Student: The target is pRO-2.5, with this sequence: GSEYEIRKALEELKASTAELKRATASLRASTEELKKNPSEDALVENNRLIVEHNAIIVENNRIIAAVLELIVRAIK

The starting nanobody, numbered sequentially along its chain, is: QVQLQESGGGLVQAGGSLRLSCAASGNIGRYRETGWYRQAPGKEREFVASIDTHGVTFYADSVKGRFTISRDNAKNTVYLQMNSLKPEDTAVYYCAVNSYYSSASGTRQTYWGQGTQVTVSS

Predicted structure:
């Protein structure tokens, strides 16, 4: 039923949010390394993590929207 | 692509220690993160610990202060040191590596090991 769908969507959101937290920490660490030891390799890695971080944010937002849609349907 | 083999599981009394190893067939330093998950009978697989390319670690609340994840890039191996084991730590432990997110595919790839049984008796 709809309760099962909402619970499943909330678990997906929890996992996505945890991934976002890890991605943020990784990006912070990469930025600190770039500041301490500037190099082309460090810059490339930092840019790669920025792109990945943005993709994770977009996916997290998609999941939030899906959860909200399920809740709205359940209320109606 | 990458193959993962866990080892180091077994039977141990509560309060004891075990060290799990995850040997990889490829360069794990190229992957976004490597981690450990566990699954107890009748339960969903849950996150235990991870280590990323920069050495940043994360732990589930239930294992913080007792478990330590580490990586040896030269040996292509990730370790999970498990101390102060409790009966509730009983599970099959899986090693996993996650690729970087690919905007071209819109996905991440996760590669799993076969698992190693950890049993903690009281």
């Amino acid at each position: 039923g709809s309760e099962y769908e909402i619970r499943k969507a909330l678990e997906e959101l929890k996992a996505s949010t945890a991934e976002l937290k890890r991605a943020t920490a990784s990006l912070r660490a990469s930025t600190e390394e770039l500041k301490k030891n500037p190099s082309e390799d460090a810059l490339v890695e930092n840019n790669r993590l920025i792109v990945e971080h943005n993709a994770i944010i977009v996916e997290n937002n998609r999941i939030i929207a899906a959860v909200l849609e399920l809740i709205v349907r359940a209320i109606k | 692509q990458v193959q993962l083999q866990e080892s180091g599981g077994g039977l141990v009394q509560a309060g004891g220690s075990l060290r799990l190893s995850c040997a990889a067939s490829g360069n794990i330093g190229r992957y976004r993160e490597t981690g450990w998950y566990r699954q107890a009978p009748g339960k969903e697989r849950e996150f235990v610990a991870s280590i990323d390319t920069h050495g940043v670690t994360f732990y589930a609340d239930s294992v913080k202060g007792r478990f330590t994840i580490s990586r040896d890039n030269a040996k292509n191996t990730v370790y999970l040191q498990m101390n102060s084991l409790k009966p509730e730590d009983t599970a099959v432990y899986y090693c996993a590596v996650n690729s970087y997110y690919s905007s071209a595919s819109g996905t991440r790839q996760t590669y799993w090991g076969q698992g190693t049984q950890v049993t903690v008796s009281s």

Tutor: Every structure and binding outcome here is a computed prediction, with no experiment behind it.

Student: Is a variant changing binder Glu33 to His, Tyr100 to Asn and Tyr101 to Arg expected to keep, gain or lose binding?

Tutor: It is likely to lose binding. Neither it nor the starting design has a reliable pose, so contacts cannot explain this CDR1 and CDR3 result. The starting design remains the reference for comparison.

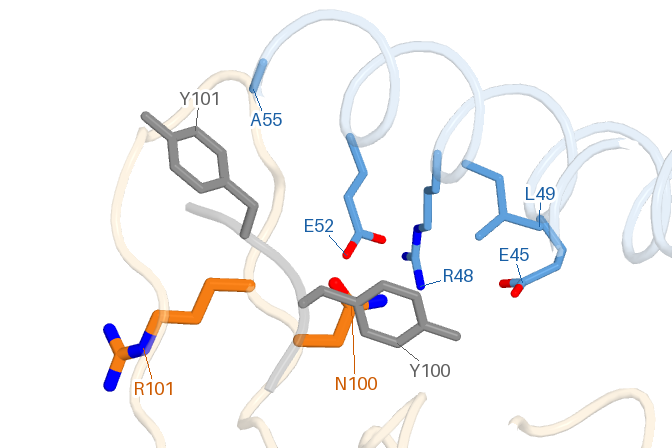
Tyr100 to Asn and Tyr101 to Arg near target Glu45, Arg48 and Glu52, with old side chains gray, new ones orange and target residues blue. Throughout, dashed lines are the polar contacts of just the one model drawn; a bond that most other predictions lack is treated as absent in the text.

Student: Which way does binding move with Ser103 to Thr?

Tutor: Predicted binding goes up, making this the reference. The nanobody now has a credible pose, with Thr103 in CDR3 grazing target Val51. The added methyl group suits a nonpolar neighbor, though so faint a touch hardly explains the gain.

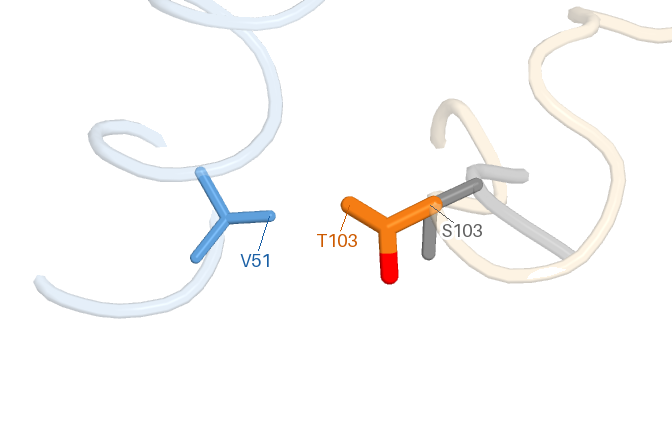
Ser103 to Thr beside target Val51.

Student: What would you anticipate from Val56 to Ile, Tyr100 to Leu and Ser102 to Asp?

Tutor: A large predicted improvement, and all three carry forward. In CDR2, Val56 only brushes target Ala25 and Ala29, whereas the longer Ile rests against Ala25. Leu100 gives up tyrosine's hydrogen bond to target Glu45 but packs against Glu52 as well as Arg48. Asp102, like the serine, makes no lasting contact.

Elsewhere, binder Arg32 settles against target Ser26, binder Tyr101 meets target Val51, and binder Glu44 forms a salt bridge with target Lys8. The fit looks closer, but this variant cannot apportion the credit.

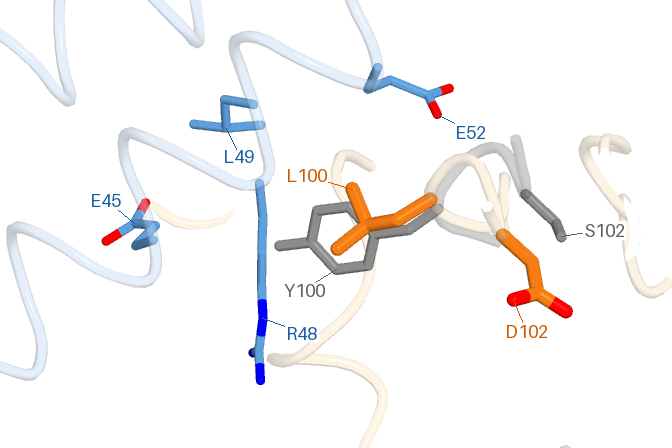
Tyr100 to Leu and Ser102 to Asp, shown with target Glu45, Arg48, Leu49 and Glu52.

Student: How do Ile56 to Arg, Phe58 to Val and Arg108 to Lys affect complex formation?

Tutor: It is predicted to be strongly disfavored, with no dependable pose. In the reference, Ile56 and Phe58 cover target Ala25, and Phe58 also lies against target Arg22. Arg108, in CDR3, makes salt bridges with target Glu19, Glu52 and Glu59. Lysine keeps the charge but lacks arginine's broad hydrogen-bonding head, while the other changes put charge on a nonpolar patch and remove a ring. Any could contribute.

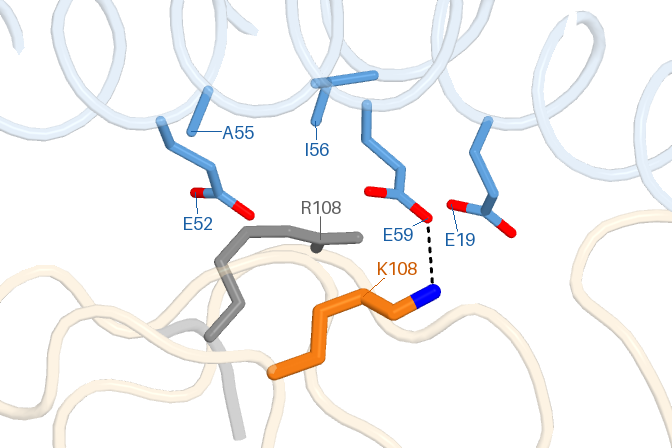
Arg108 to Lys with target Glu19, Glu52, Ala55, Ile56 and Glu59.

Student: Should Tyr101 to Ile keep, gain or lose binding?

Tutor: It is likely to lose binding, so Tyr stays. Tyr101 lies against target Val51 and Ala55, with a backbone hydrogen bond to target Glu52. Ile holds no stable contact, and binder Arg108 loses its bridge to Glu52. Hydrophobicity alone seems insufficient without the ring's reach and shape.

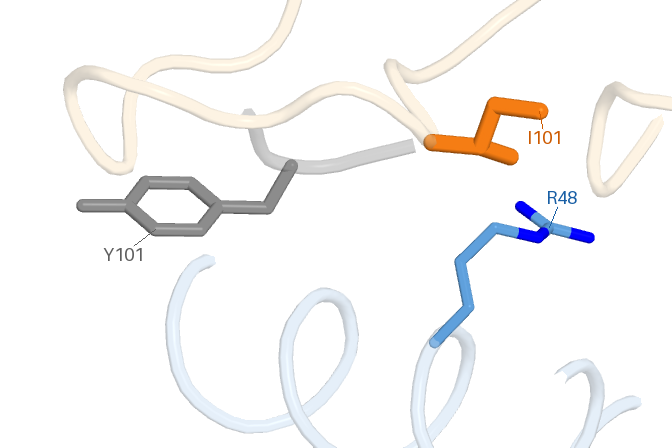
Tyr101 to Ile near target Arg48, with the old binder laid onto the new pose.

Student: In which direction do Tyr101 to His, Thr103 to Lys and Arg108 to Tyr take binding?

Tutor: Sharply downward, by prediction. His101 and Lys103 make no persistent contact. Tyr108 hydrogen bonds to target Glu19 and touches target Ile56, but a neutral ring cannot replace arginine's salt bridges. Binder Arg32 and Ile56 also slip off target Ser26 and Ala25, suggesting a broader loosening.

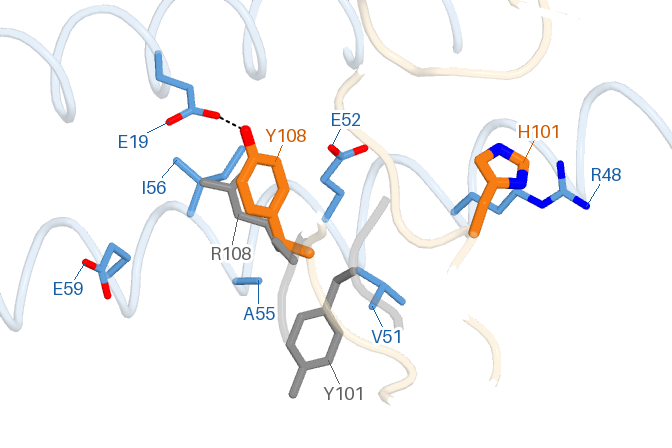
Arg108 to Tyr and Tyr101 to His, with target Glu19, Val51, Glu52, Ile56 and Glu59.

Student: What would you expect from Glu33 to Asp, Phe58 to Lys and Arg108 to Pro?

Tutor: A steep predicted decline, leaving no trustworthy pose. Binder Glu33 forms a salt bridge with target Arg22, which the shorter Asp may struggle to reach. Lys58 would put positive charge near that arginine, and Pro108 cannot pair with the target's glutamates. These possible causes cannot be separated.

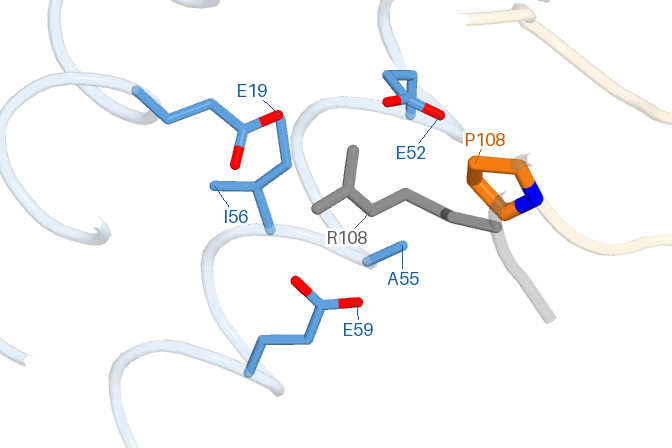
Arg108 to Pro, laid onto the earlier design's pose, with target Glu19, Glu52 and Glu59.

Student: What does Ser50 to Tyr do to complex formation?

Tutor: It is predicted to be heavily disfavored. Ser50, in CDR2, just skims target Arg22, and with Tyr no convincing pose emerges. A large ring probably crowds the space where binder Glu33 and Phe58 meet that arginine. A light contact need not mean spare room.

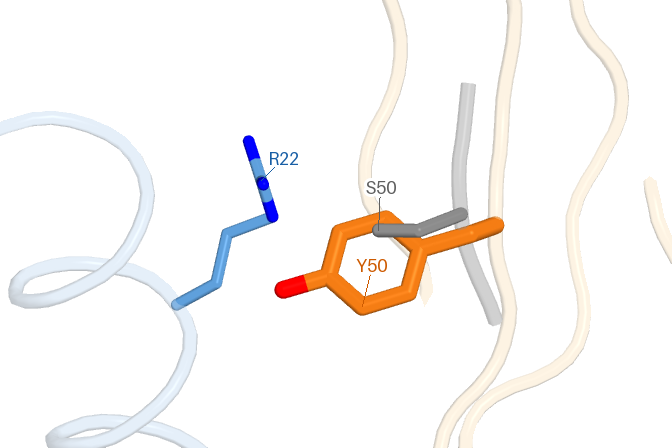
Ser50 to Tyr beside target Arg22.

Student: Is Gln109 to Tyr expected to gain, keep or lose binding?

Tutor: It is likely to gain binding, and becomes the reference. Neither residue at this CDR3 position makes steady contact, so the effect appears indirect, perhaps through loop shape. Binder Asn98 gains a hydrogen bond to target Glu19, and binder Tyr101 now packs against target Glu52. The salt bridges from binder Glu44 to target Lys8 and binder Arg108 to target Glu52 disappear, so those pairings seem dispensable.

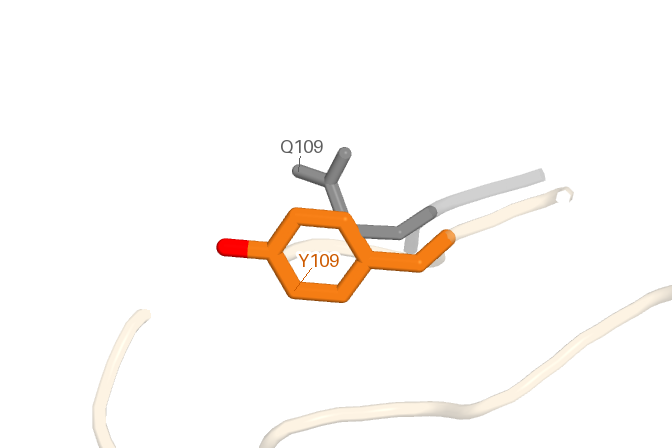
Gln109 to Tyr, with no target residue close enough to draw.

Student: Which way does binding go with Ile56 to Val?

Tutor: Predicted binding goes down, so Ile stays. Val merely grazes target Ala25 and Ala29. Binder Arg108 regains its bridge to target Glu52, but binder Ser99 loses its hydrogen bonds there and Tyr101 its packing. This isolates one of the earlier combined changes, and suggests that isoleucine's extra carbon helps seat the binder.

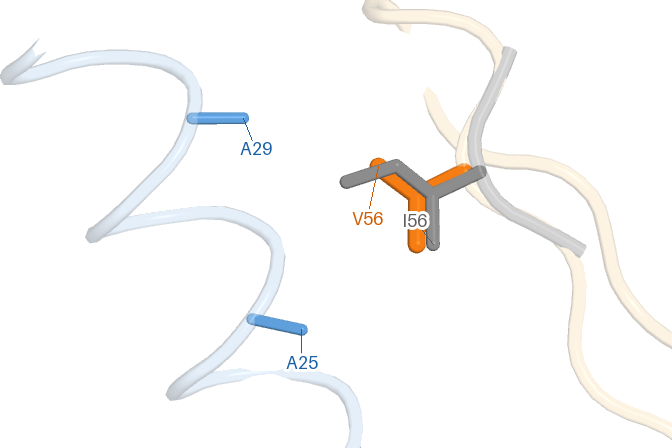
Ile56 to Val with target Ala25 and Ala29.

Student: What outcome would you anticipate for Ser99 to Arg?

Tutor: A large predicted decline. Ser99, in CDR3, hydrogen bonds to target Glu52 through both backbone and side chain, while Arg hardly reaches it despite the opposite charge. Binder Leu100 gains packing, but binder Arg30 loses its backbone bond to target Arg48 and sits near that like charge, and binder Thr53 lets go of target Glu45. A compact, well-placed hydroxyl apparently matters more here than charge.

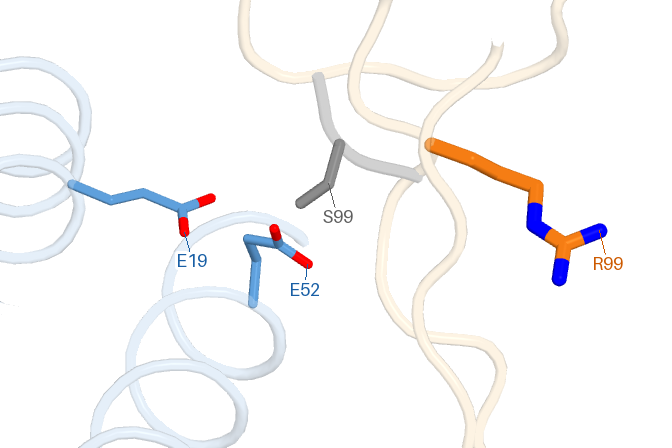
Ser99 to Arg with target Glu19 and Glu52.

Student: How does complex formation respond to Ile56 to Val, Asn98 to Phe and Ser99 to Ala?

Tutor: It is predicted to be much less favorable. Phe98 and Ala99 lack polar side chains, and their hydrogen bonds to target Glu19 and Glu52 give way to faint touches. Val56 only brushes target Ala29. Since Val alone causes a smaller drop, the lost bonds plausibly add to it.

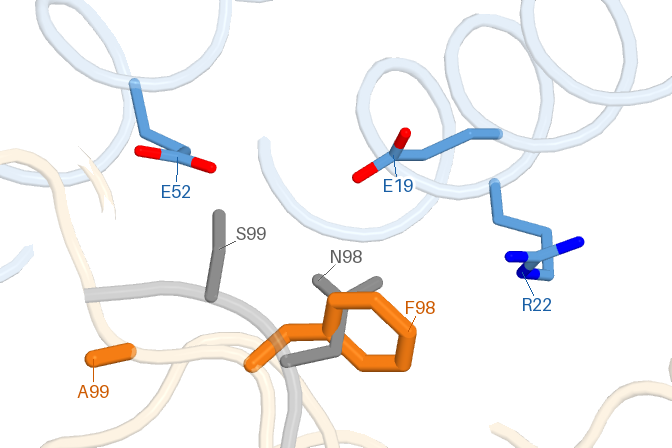
Asn98 to Phe and Ser99 to Ala, with target Glu19, Arg22 and Glu52.

Student: Would Gly29 to Ser, Arg30 to Ile and Glu33 to Ile keep, gain or lose binding?

Tutor: They are likely to lose a great deal, and the pose becomes uncertain. In the reference's CDR1, Gly29 skims target Arg48, Arg30 bonds to it through the backbone, and Glu33 pairs with target Arg22. Ile33 cannot form that salt bridge, and the other changes may reshape the loop.

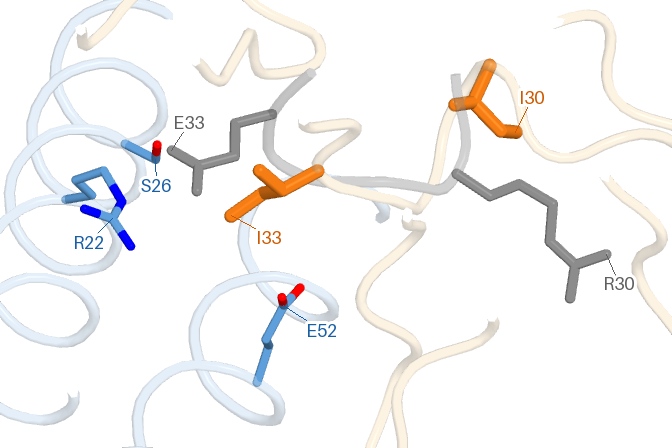
Glu33 to Ile and Arg30 to Ile, with target Arg22, Ser26 and Glu52.

Student: What direction does binding take with Arg30 to Met, Arg32 to Gly and Thr103 to Glu?

Tutor: Steeply downward in the prediction, without a reliable pose. Binder Arg32 bridges target Glu19 and Glu52 and lies against Ala23, Ser26 and Leu49. Glycine has no side chain to do any of this, making it the leading suspect. Met30 and Glu103 may also disturb the contacts with target Arg48 and Val51.

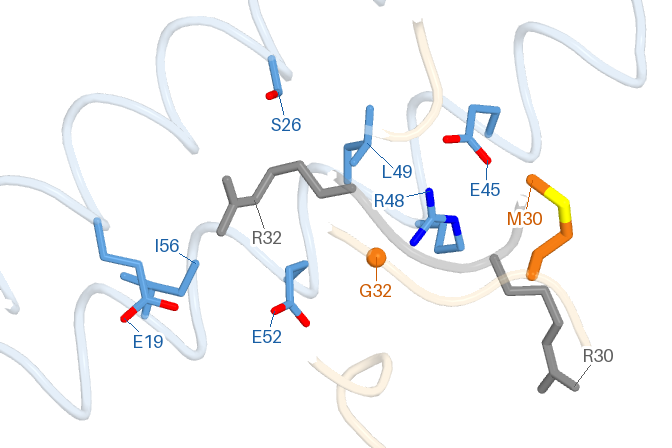
Arg32 to Gly and Arg30 to Met, with target Glu19, Ser26, Arg48, Leu49 and Glu52.

Student: What would you expect from Arg108 to Phe?

Tutor: A major predicted decline. Phe still packs against target Ala55 and Ile56, and adds Glu52, but the salt bridges to Glu19 and Glu59 vanish. Binder Asn98 also loses its bond to Glu19. With only this position changed, the inference is firmer: packing cannot replace arginine's charged head among these glutamates.

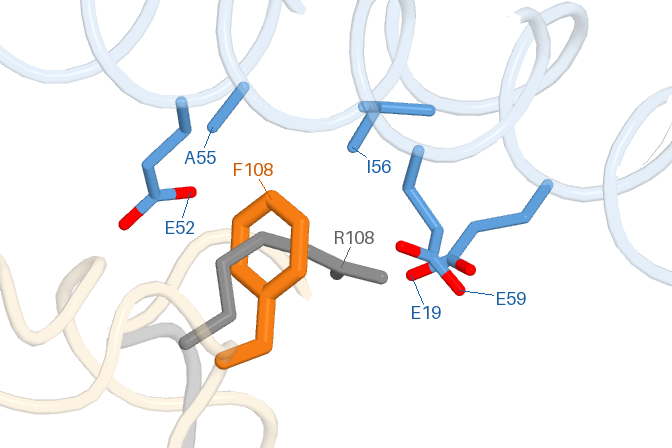
Arg108 to Phe with target Glu19, Glu52, Ala55, Ile56 and Glu59.

Student: What is the outlook for complex formation with Ser50 to Ile, Phe58 to Tyr and Tyr101 to Glu?

Tutor: It is predicted to be strongly disfavored, with no settled pose. Ile50 adds bulk near target Arg22, Tyr58 adds a hydroxyl to the ring covering target Ala25, and Glu101 replaces ring packing with negative charge near target Glu52. Tyr58 might be tolerable alone, but this variant cannot tell us.

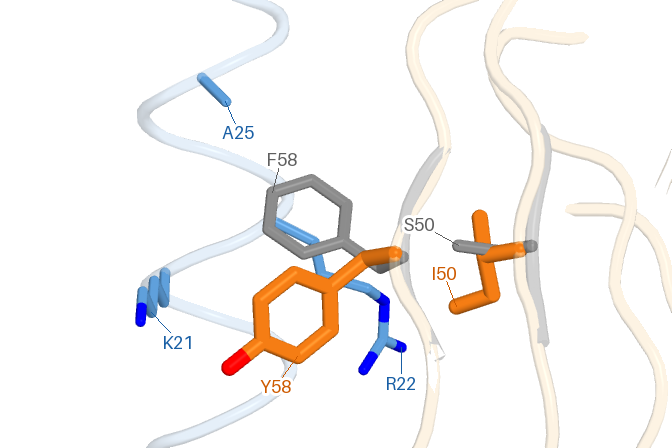
Phe58 to Tyr and Ser50 to Ile, laid onto the earlier design's pose, with target Lys21, Arg22 and Ala25.

Student: Is Phe58 to Glu expected to keep, gain or lose binding?

Tutor: It is likely to lose heavily, and no credible pose remains. Glu could in principle pair with target Arg22, but it removes the ring lying against that residue and Ala25. This site seems to need a broad nonpolar surface more than an opposite charge.

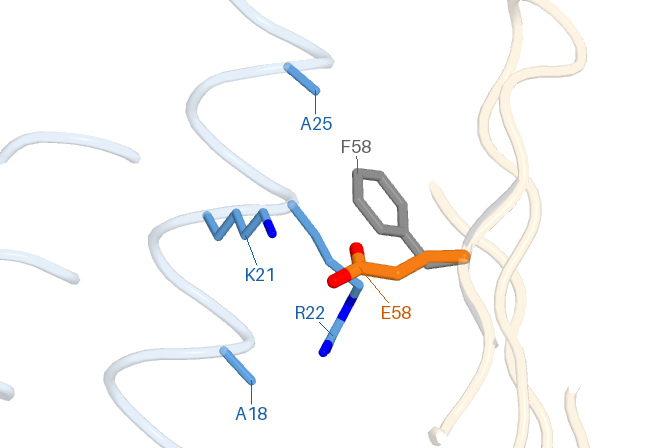
Phe58 to Glu, laid onto the earlier design's pose, with target Ala18, Lys21, Arg22 and Ala25.

Student: Which way does binding move with Thr53 to Pro, Ser99 to Asn and Tyr101 to Ser?

Tutor: Far downward, as modelled. Pro53, in CDR2, loses threonine's hydrogen bond to target Glu45. Asn99 is polar yet only grazes target Glu52, and little Ser101 holds none of tyrosine's contacts. Binder Arg32 and Glu33 also lose packing, outweighing, it seems, new contacts from binder Asp52 and Leu100.

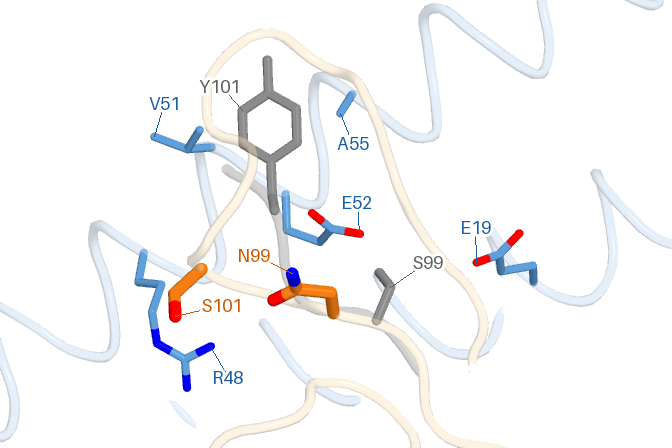
Tyr101 to Ser and Ser99 to Asn, with target Val51, Glu52 and Ala55.

Student: Which design comes out best overall?

Tutor: The one carrying Val56 to Ile, Tyr100 to Leu, Ser102 to Asp, Ser103 to Thr and Gln109 to Tyr. Its interface is confidently modelled, and its predicted binding is far better than the start's: QVQLQESGGGLVQAGGSLRLSCAASGNIGRYRETGWYRQAPGKEREFVASIDTHGITFYADSVKGRFTISRDNAKNTVYLQMNSLKPEDTAVYYCAVNSLYDTASGTRYTYWGQGTQVTVSS

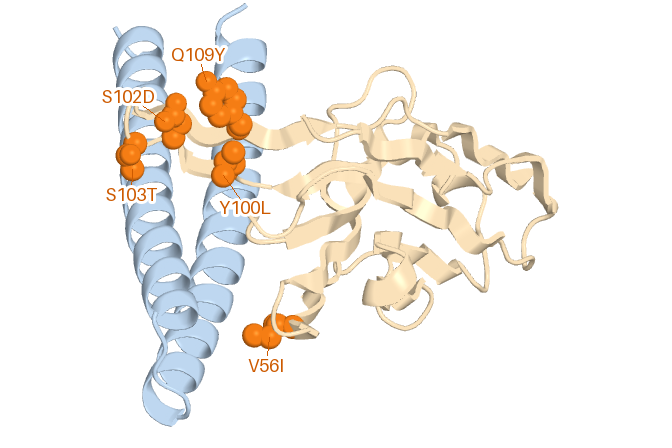
The final complex, with the target pale blue, the binder pale orange and side chains differing from the start as orange spheres.

Student: What does this target want from a binder?

Tutor: The predictions favor matching its helical face with both charge and shape. Its acidic patch of Glu19, Glu52 and Glu59 is served by arginines at binder positions 32 and 108, with compact hydrogen bonders, Asn98 and Ser99, alongside. Target Arg22 and Ala25 suit binder Glu33 for a salt bridge and Phe58 and Ile56 for nonpolar cover, while target Val51 and Ala55 suit the ring of Tyr101. Binder Arg30, Asp52 and Thr53 add hydrogen bonds to target Arg48, Ser26 and Glu45. Thr103 and Tyr109 are favored despite little or no direct contact.

The predictions argue against bulk at binder positions 50 and 99, shortening Ile56, removing the rings at 58 or 101, and trading Arg108's charge for packing. Support is firmest where a change stands alone, so the cases for Arg30, Arg32, Glu33, Thr53 and Asn98 are more tentative, and Asp52 rests on its modelled contact only.